Engineer: The target is a glutaredoxin family protein from Mesobacillus zeae: MRLMGREVIVYTMEHCKFCEEEKEWLKSRGIPYEERNIVDNPSYLHDLEKRGVYGTPFTLIREDAGEEKAIKGFNQDVLEEYLGGMAKR

The starting nanobody, numbered sequentially along the chain, is: QVQLQESGGGLVQAGGSLRLSCAASGSISRLFYMGWYRQAPGKLRELVAAINRGGDVYYADSVKGRFTISRDNAKNTVYLQMNSLKAEDTAVYYCNARKLGPSSFDEYWGQGTQVTVSS

In silico complex, binder last:
Amino acid sequence: MRLMGREVIVYTMEHCKFCEEEKEWLKSRGIPYEERNIVDNPSYLHDLEKRGVYGTPFTLIREDAGEEKAIKGFNQDVLEEYLGGMAKR
Amino acid sequence: QVQLQESGGGLVQAGGSLRLSCAASGSISRLFYMGWYRQAPGKLRELVAAINRGGDVYYADSVKGRFTISRDNAKNTVYLQMNSLKAEDTAVYYCNARKLGPSSFDEYWGQGTQVTVSS
């Protein structure tokens, strides 16, 4: 799902407090995102493995021009930097 | 701690079959993923097949239609049925398991079992 030419993907897992906090942060700001729960699909875990990532949440922000940002953990400062312009009005 | 016990490797002629087993023991209640990786000499370790607790599976393209992963939840054991084996399947096969933590997942490996496919 894209907003303002950006696609936001959040990799999550069950029983992940910071995953829930990040989803609430995104929802509260009106930022659409795709959730990929690594427990539900082995290929989602494989996506993280290919990147050397061993924790959740893990957020990918993809631009239409092919630029990609990767964020490990629920880092509000970094999320605000990259997504602050997408806040709901 | 999670311990993984592999068995079933060996020497087999091309076109033959083998069945690998991996039994998990220890603190296994939060395991959510088990899978098989392989590493041939001079190559990087690659994911071959994986299964989650719900029975969803993944296969590498190179093994689709020939290999089947399955799980016996009562025994906490996963199996890899390998049919129509080829020389390029020769490798050390490793069992892998992932366990849920609060915001991370731990990774566990078996010792590996050799599979050798002779032409």
């Amino acid at each position: 799902m894209r907003l303002m030419g950006r696609e936001v993907i959040v990799y999550t897992m069950e029983h992940c407090k910071f995953c829930e906090e990040e989803k609430e942060w995104l929802k509260s700001r009106g930022i659409p995102y795709e959730e990929r729960n690594i427990v539900d699909n082995p290929s989602y875990l494989h996506d993280l493995e290919k990147r050397g990532v061993y924790g959740t949440p893990f957020t990918l922000i993809r631009e239409d021009a092919g630029e990609e940002k990767a964020i490990k953990g629920f880092n509000q400062d970094v999320l605000e930097e990259y997504l602050g312009g997408m806040a709901k009005r | 701690q999670v311990q993984l016990q592999e068995s079933g490797g060996g020497l087999v002629q091309a076109g033959g079959s083998l069945r690998l087993s991996c039994a998990a023991s220890g603190s296994i209640s939060r395991l959510f993923y088990m899978g098989w990786y392989r590493q041939a000499p001079g190559k990087l370790r690659e994911l071959v097949a994986a299964i989650n607790r719900g029975g969803d599976v993944y296969y590498a393209d190179s093994v689709k239609g020939r290999f089947t992963i399955s799980r016996d939840n009562a025994k906490n054991t996963v199996y890899l049925q390998m049919n129509s084996l080829k020389a390029e399947d020769t490798a050390v096969y490793y069992c892998n398991a992932r366990k849920l933590g609060p915001s991370s997942f731990d990774e566990y490996w078996g010792q590996g079992t050799q599979v050798t496919v002779s032409s």

Analyst: All structures and binding changes here are computed predictions, not measurements.

Engineer: The first step is F105I in the binder's CDR3, where phenylalanine rests against target I38, L45 and Y54. How does it alter recognition?

Analyst: Predicted recognition worsens. Isoleucine keeps only I38, so in this setting it seems unable to span the hydrophobic patch. The starting design remains the incumbent.

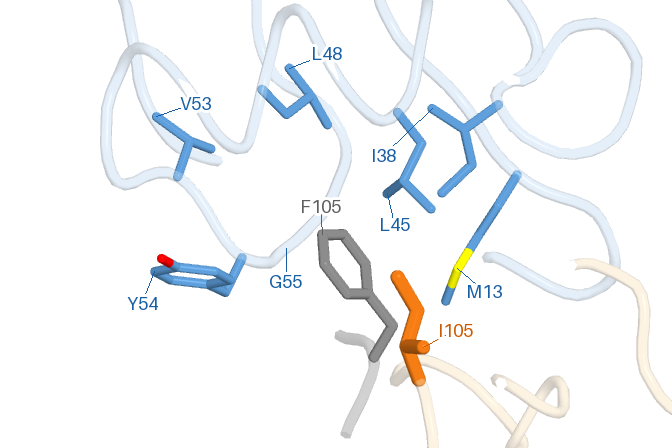
F105I beside target I38, L45 and Y54, with the old side chain gray, the new one orange and target residues blue. Each close-up shows one of several predicted models, with close polar atoms joined by dashes; the description keeps to bonds found in a majority of the models.

Engineer: CDR3's S103 grazes target M13, G55 and T56. Would it be true to say S103D impairs recognition?

Analyst: True, as modelled. No reliable pose emerges, perhaps because a charge is hard to accommodate so near the target's loops.

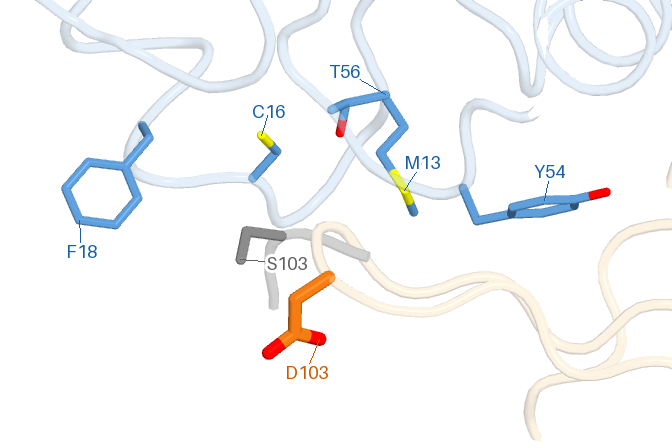
S103D with target M13, Y54 and T56.

Engineer: Does F105L, replacing that same ring against target I38, L45 and Y54, bind worse?

Analyst: Yes, far worse by prediction, with no dependable pose. Hydrophobicity alone appears insufficient here, and shape probably matters too.

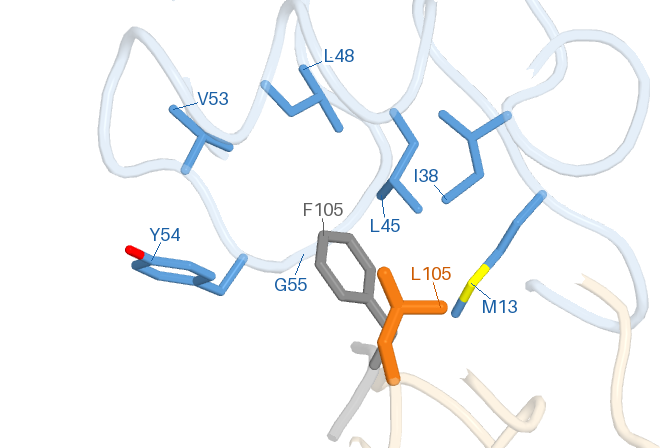
F105L with target I38, L45 and Y54.

Engineer: CDR2's D56 brushes target D40 and P42. How does D56W affect the favourability of binding?

Analyst: The computed favourability drops sharply, and the binder's placement becomes uncertain. The bulky indole may not fit this edge.

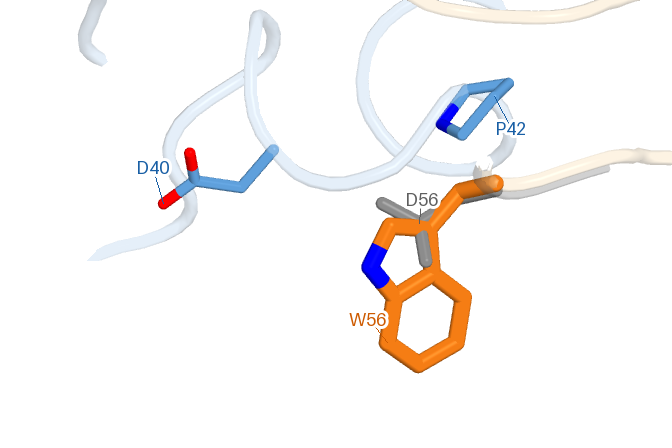
D56W with target D40 and P42.

Engineer: CDR3's G101 only skims target M13. What does G101Y do to recognition?

Analyst: It worsens in the prediction. Tyrosine still only skims M13, although binder F105 now leans on that methionine. The ring adds bulk with apparently little to hold.

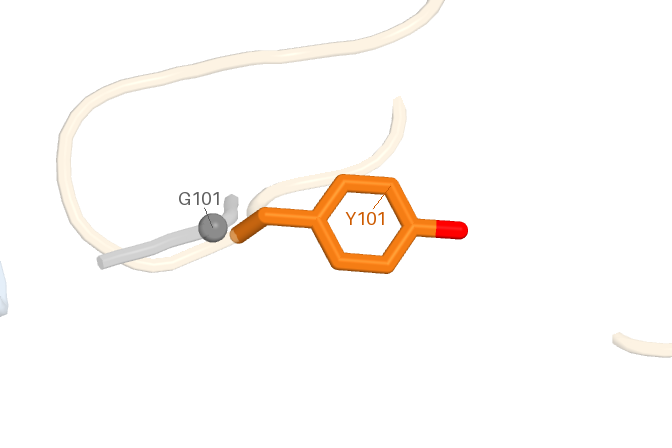
G101Y, with no target residue near enough to draw.

Engineer: CDR2's N52 hydrogen-bonds to the backbone of target V39 and D40 and sits against P42. N52Y impairs recognition: true?

Analyst: True, severely, and the model finds no convincing pose. A long aromatic side chain probably cannot reproduce the short amide's backbone bonds.

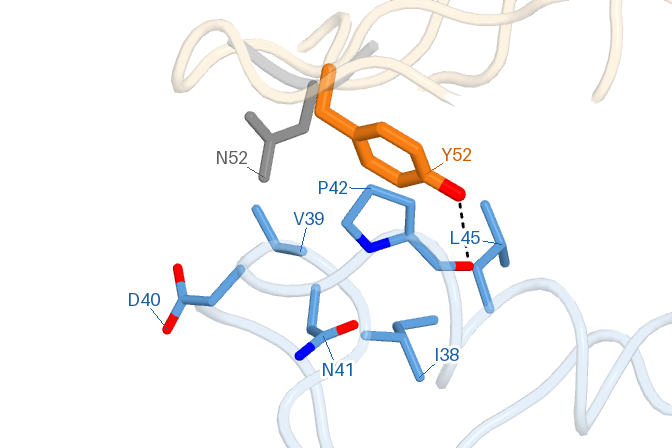
N52Y with target V39, D40 and P42.

Engineer: Next are A50I and N52Q in CDR2. The alanine grazes target P42, and the asparagine makes those backbone bonds. Does this variant bind worse?

Analyst: Yes, it is predicted to be far worse, with no settled pose. Glutamine may overreach, or branched isoleucine may crowd the site; the effects cannot be separated.

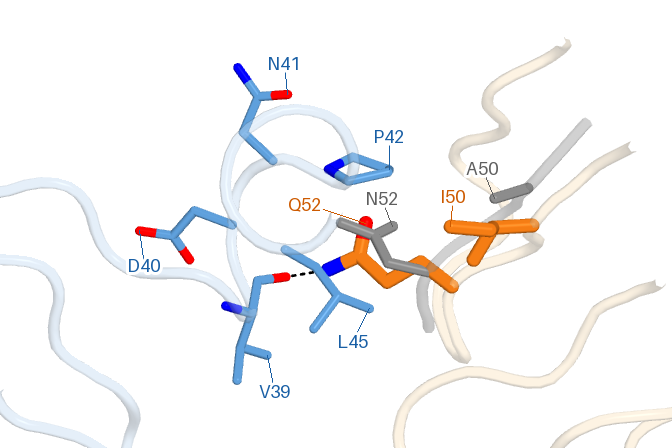
N52Q and A50I with target V39, D40, P42 and L45.

Engineer: How does favourability respond to N52W with F105I, replacing the amide at target V39 and D40 and the ring at I38, L45 and Y54?

Analyst: It falls steeply in the model, leaving no trustworthy pose. F105I already hurts alone, but every variant replacing N52 fares badly, suggesting that asparagine's size and polarity matter.

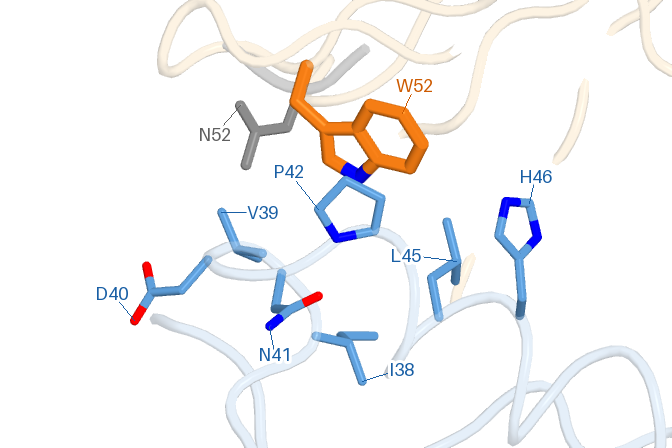
N52W with target V39, D40 and P42.

Engineer: In CDR1, Y33 lies against target P42 and L45, while M34 has no consistent contact. How do Y33E and M34V alter recognition?

Analyst: Predicted recognition worsens, and the pose is unresolved. Glutamate probably suits that nonpolar surface poorly, though M34V could also disturb the binder's core.

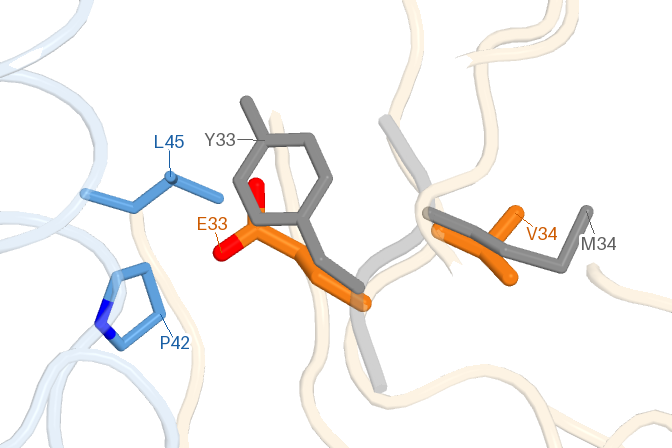
Y33E and M34V with target P42 and L45.

Engineer: CDR3's R98 touches target L45 and forms a salt bridge with E49. Is it true that R98K impairs recognition?

Analyst: Not true; predicted recognition improves, making this the incumbent. Lysine keeps both interactions, while binder F32 loses contact with target I38. The contacts do not explain the gain.

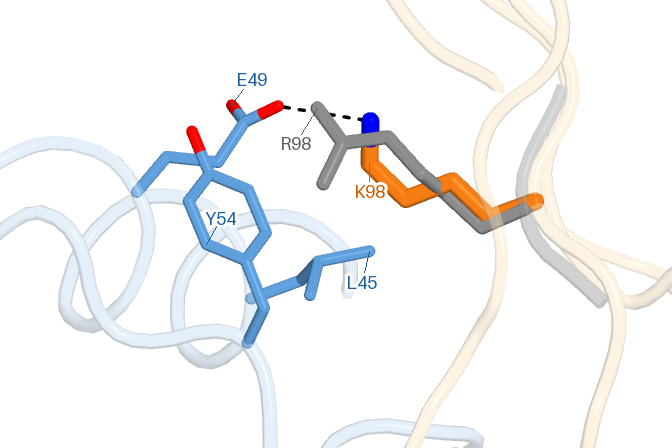
R98K with target L45, E49 and Y54.

Engineer: Now take A50M, P102G and E107N. Binder A50 grazes target P42, CDR3's P102 grazes H15 and C16, and its E107 sits near the like-charged E49. Is binding worse?

Analyst: No, it is predicted to be better, and all three edits join the incumbent. M50 settles against target P42, L45 and H46, G102 brushes M13, E14 and H15, and N107 brushes E49 and Y54. Binder Y33 gains backbone hydrogen bonds to target I38 and V39, while binder N52 loses P42 and L100 loses V39. Filling a gap and removing a repulsion plausibly help, but no edit can take sole credit.

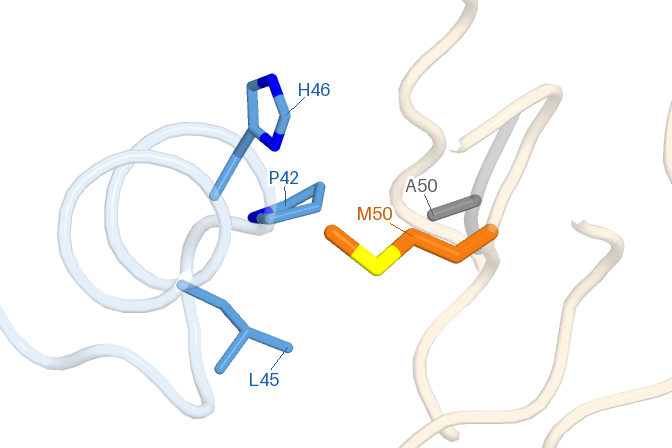
A50M with target P42, L45 and H46.

Engineer: Consider D56Q, S104N and F105Y. Binder D56 now rests on target P42, and S104 skims M13, Y54 and G55. F105 covers I38, L45 and Y54, with a backbone hydrogen bond to Y54. What happens to favourability?

Analyst: The computed favourability goes down. Those contacts all persist, and Y105 even adds a hydrogen bond to target E49. The cause is unclear, but an extra bond evidently guarantees nothing.

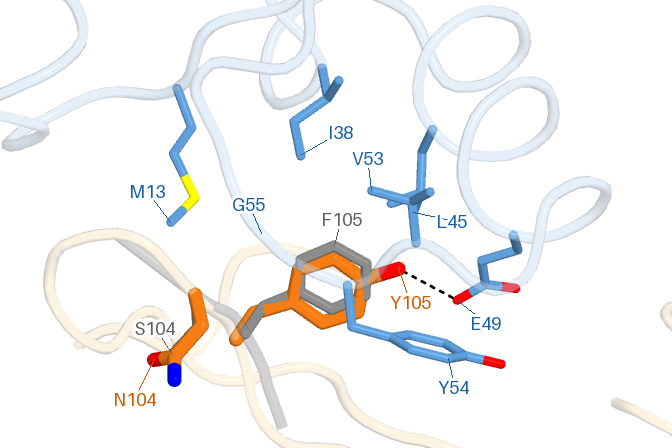
F105Y and S104N with target M13, I38, L45, E49 and Y54.

Engineer: CDR3's L100 leans on target M13. How does L100Y change recognition?

Analyst: Predicted recognition is essentially unchanged, so leucine stays. Tyrosine trades M13 for target E14, H15 and V39, apparently an even exchange.

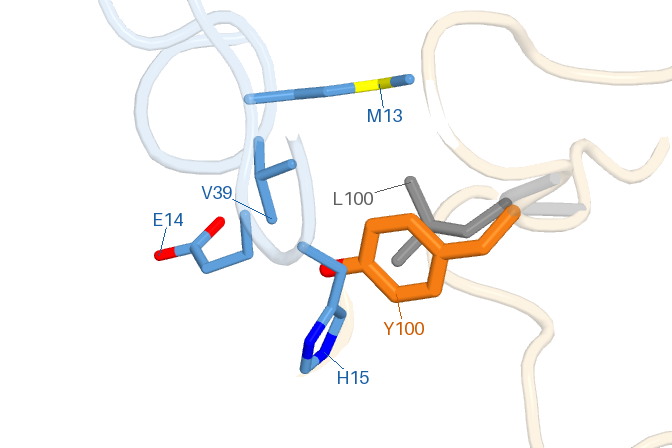
L100Y with target M13, E14, H15 and V39.

Engineer: Binder M50 contacts target P42, L45 and H46. CDR2's Y58 contacts P42, S43 and H46, and hydrogen-bonds to H46. M50L with Y58V impairs recognition: true?

Analyst: Not true; it holds about steady in the model, and the incumbent stands. L50 only grazes target P42, L45 and E49, and V58 keeps just P42. The lost contacts may be dispensable.

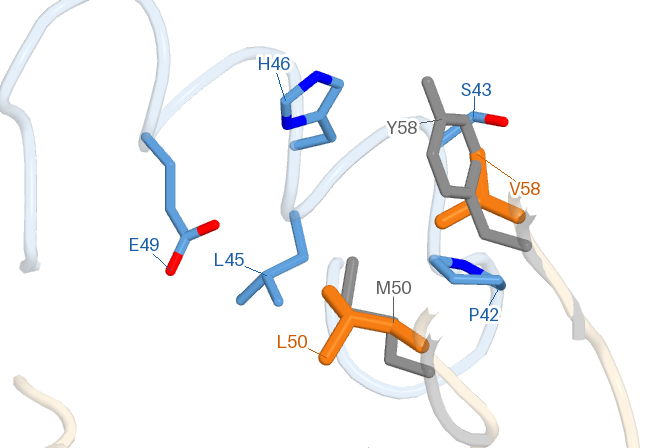
Y58V and M50L with target P42, S43, L45 and H46.

Engineer: Next come G101D and F105I. Binder G101 now has no stable contact, while F105 holds target I38, L45 and Y54. Does the pair bind worse?

Analyst: No, better by prediction, and both enter the incumbent. I105 keeps all three contacts and the backbone bond to Y54. D101 brushes target M13, and binder L100 regains V39. Since F105I hurts in the starting design, D101 or the intervening edits may position the loop to suit isoleucine.

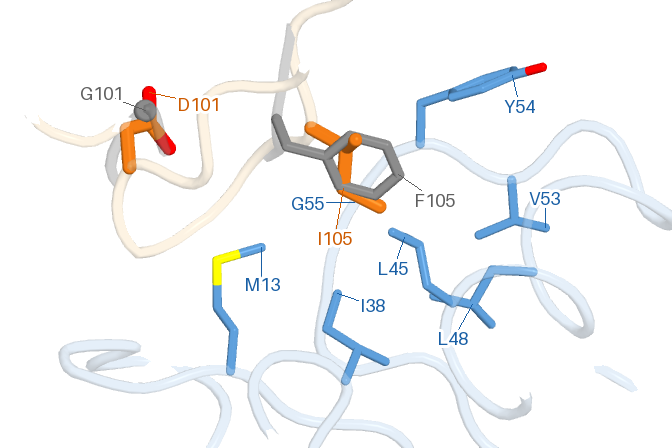
F105I and G101D with target M13, I38, L45 and Y54.

Engineer: How is favourability affected by D56R, D101S and S104L? Binder D56 rests on target P42, D101 brushes M13, and S104 skims M13, Y54 and G55.

Analyst: It is predicted to fall. R56 adds target N41, but S101 drifts from M13, L104 gains nothing, and binder M50 loses H46. Those losses may contribute, though no edit is isolated.

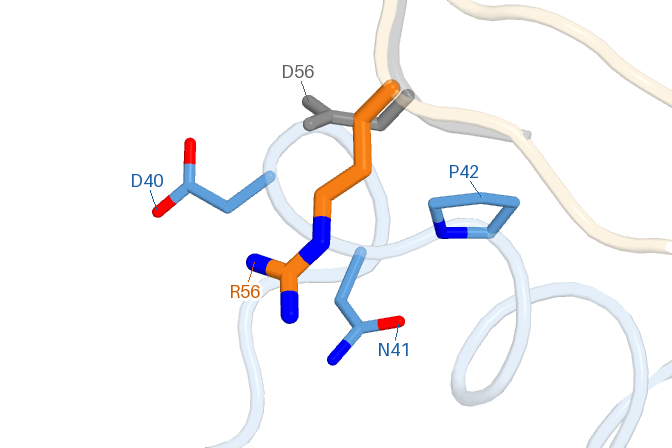
D56R with target D40, N41 and P42.

Engineer: Take K98Y, G102F and S104T. Binder K98 touches target L45 and pairs with E49, G102 skims M13 through K17 and T56, and S104 skims M13, Y54 and G55. How does recognition change?

Analyst: It worsens greatly in the model. Y98 keeps L45 but loses the salt bridge, F102 meets H15, and T104 brushes M13 and Y54. Binder I105 gains target M13 and G55, while binder L100 loses M13 and Y58 its bond to H46. Losing the charge pair is a likely contributor, as is stiffening the loop.

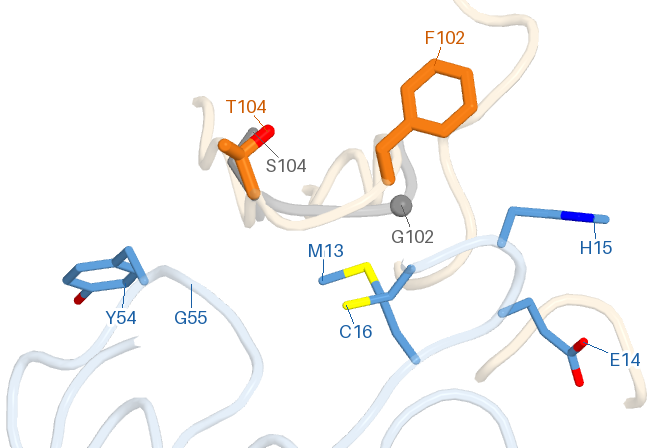
G102F and S104T with target M13, H15, Y54 and G55.

Engineer: CDR2's V57 just reaches target P42. Would V57T impair recognition?

Analyst: No, predicted recognition stays about level, so valine remains. The similarly shaped threonine also grazes P42. Binder F32 loses target V39 and Y58 its bond to H46, again suggesting that bond is dispensable.

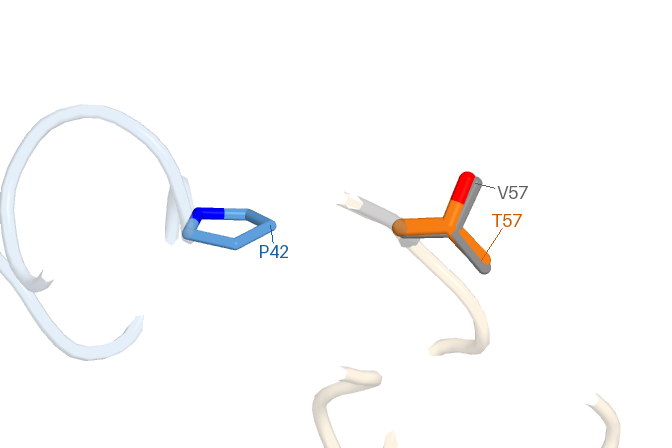
V57T with target P42.

Engineer: Binder Y33 bonds to the backbone of target I38 and V39 and covers P42 and L45; S104 skims M13, Y54 and G55. Does Y33R with S104T bind worse?

Analyst: Yes, far worse as computed, with no credible pose. Arginine probably cannot replace both ring and hydroxyl, though S104T appears in both large recent losses and may share the blame.

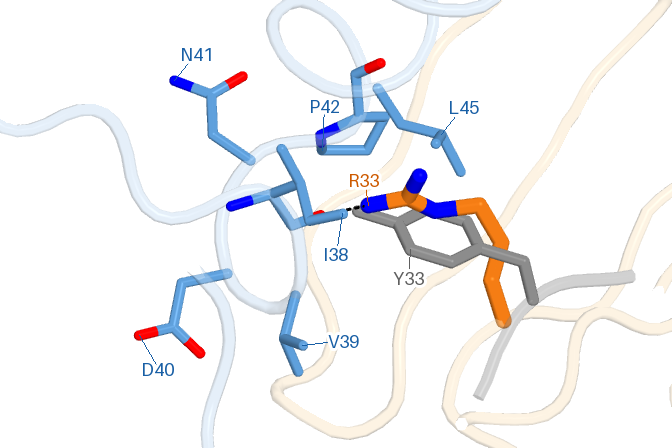
Y33R with target I38, V39, P42 and L45.

Engineer: Which design is best overall?

Analyst: The incumbent carrying A50M, R98K, G101D, P102G, F105I and E107N, with a confidently modelled interface and far better predicted binding than the start: QVQLQESGGGLVQAGGSLRLSCAASGSISRLFYMGWYRQAPGKLRELVAMINRGGDVYYADSVKGRFTISRDNAKNTVYLQMNSLKAEDTAVYYCNAKKLDGSSIDNYWGQGTQVTVSS

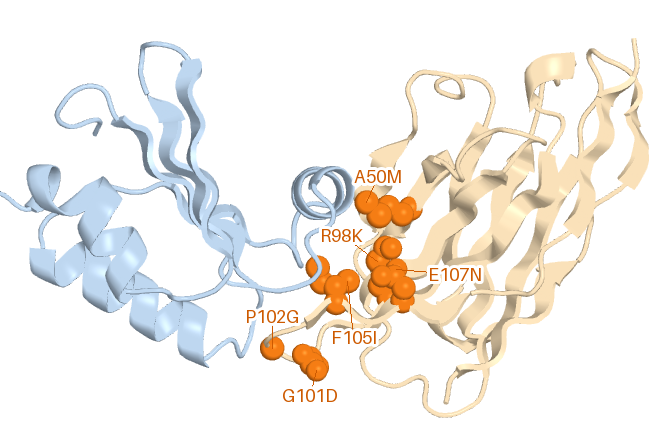
The final complex, target pale blue and binder pale orange, with side chains that differ from the start as orange spheres.

Engineer: What does this target want from a binder?

Analyst: The predictions favor nonpolar cover over target I38, V39, P42 and L45, with hydrogen bonds to the nearby backbone. Binder tyrosine 33 supplies both, and the short amide of N52 bonds to target V39. Methionine at binder 50 reaches the helix, though leucine is tolerated alongside Y58V.

Around target E49, they favor a positive charge at binder 98, preferably lysine, with framework Y37 donating a hydrogen bond and probably a neutral residue at 107. In CDR3, leucine or tyrosine serves at 100, and 105 wants a hydrophobic side chain suited to its loop context, while the backbone at 103 and 105 bonds to target T56 and Y54.

They disfavor large aromatics at binder 52, 56 and 101, aspartate at 103 and, less certainly because other edits come with them, charge at 33 and anything larger than serine at 104.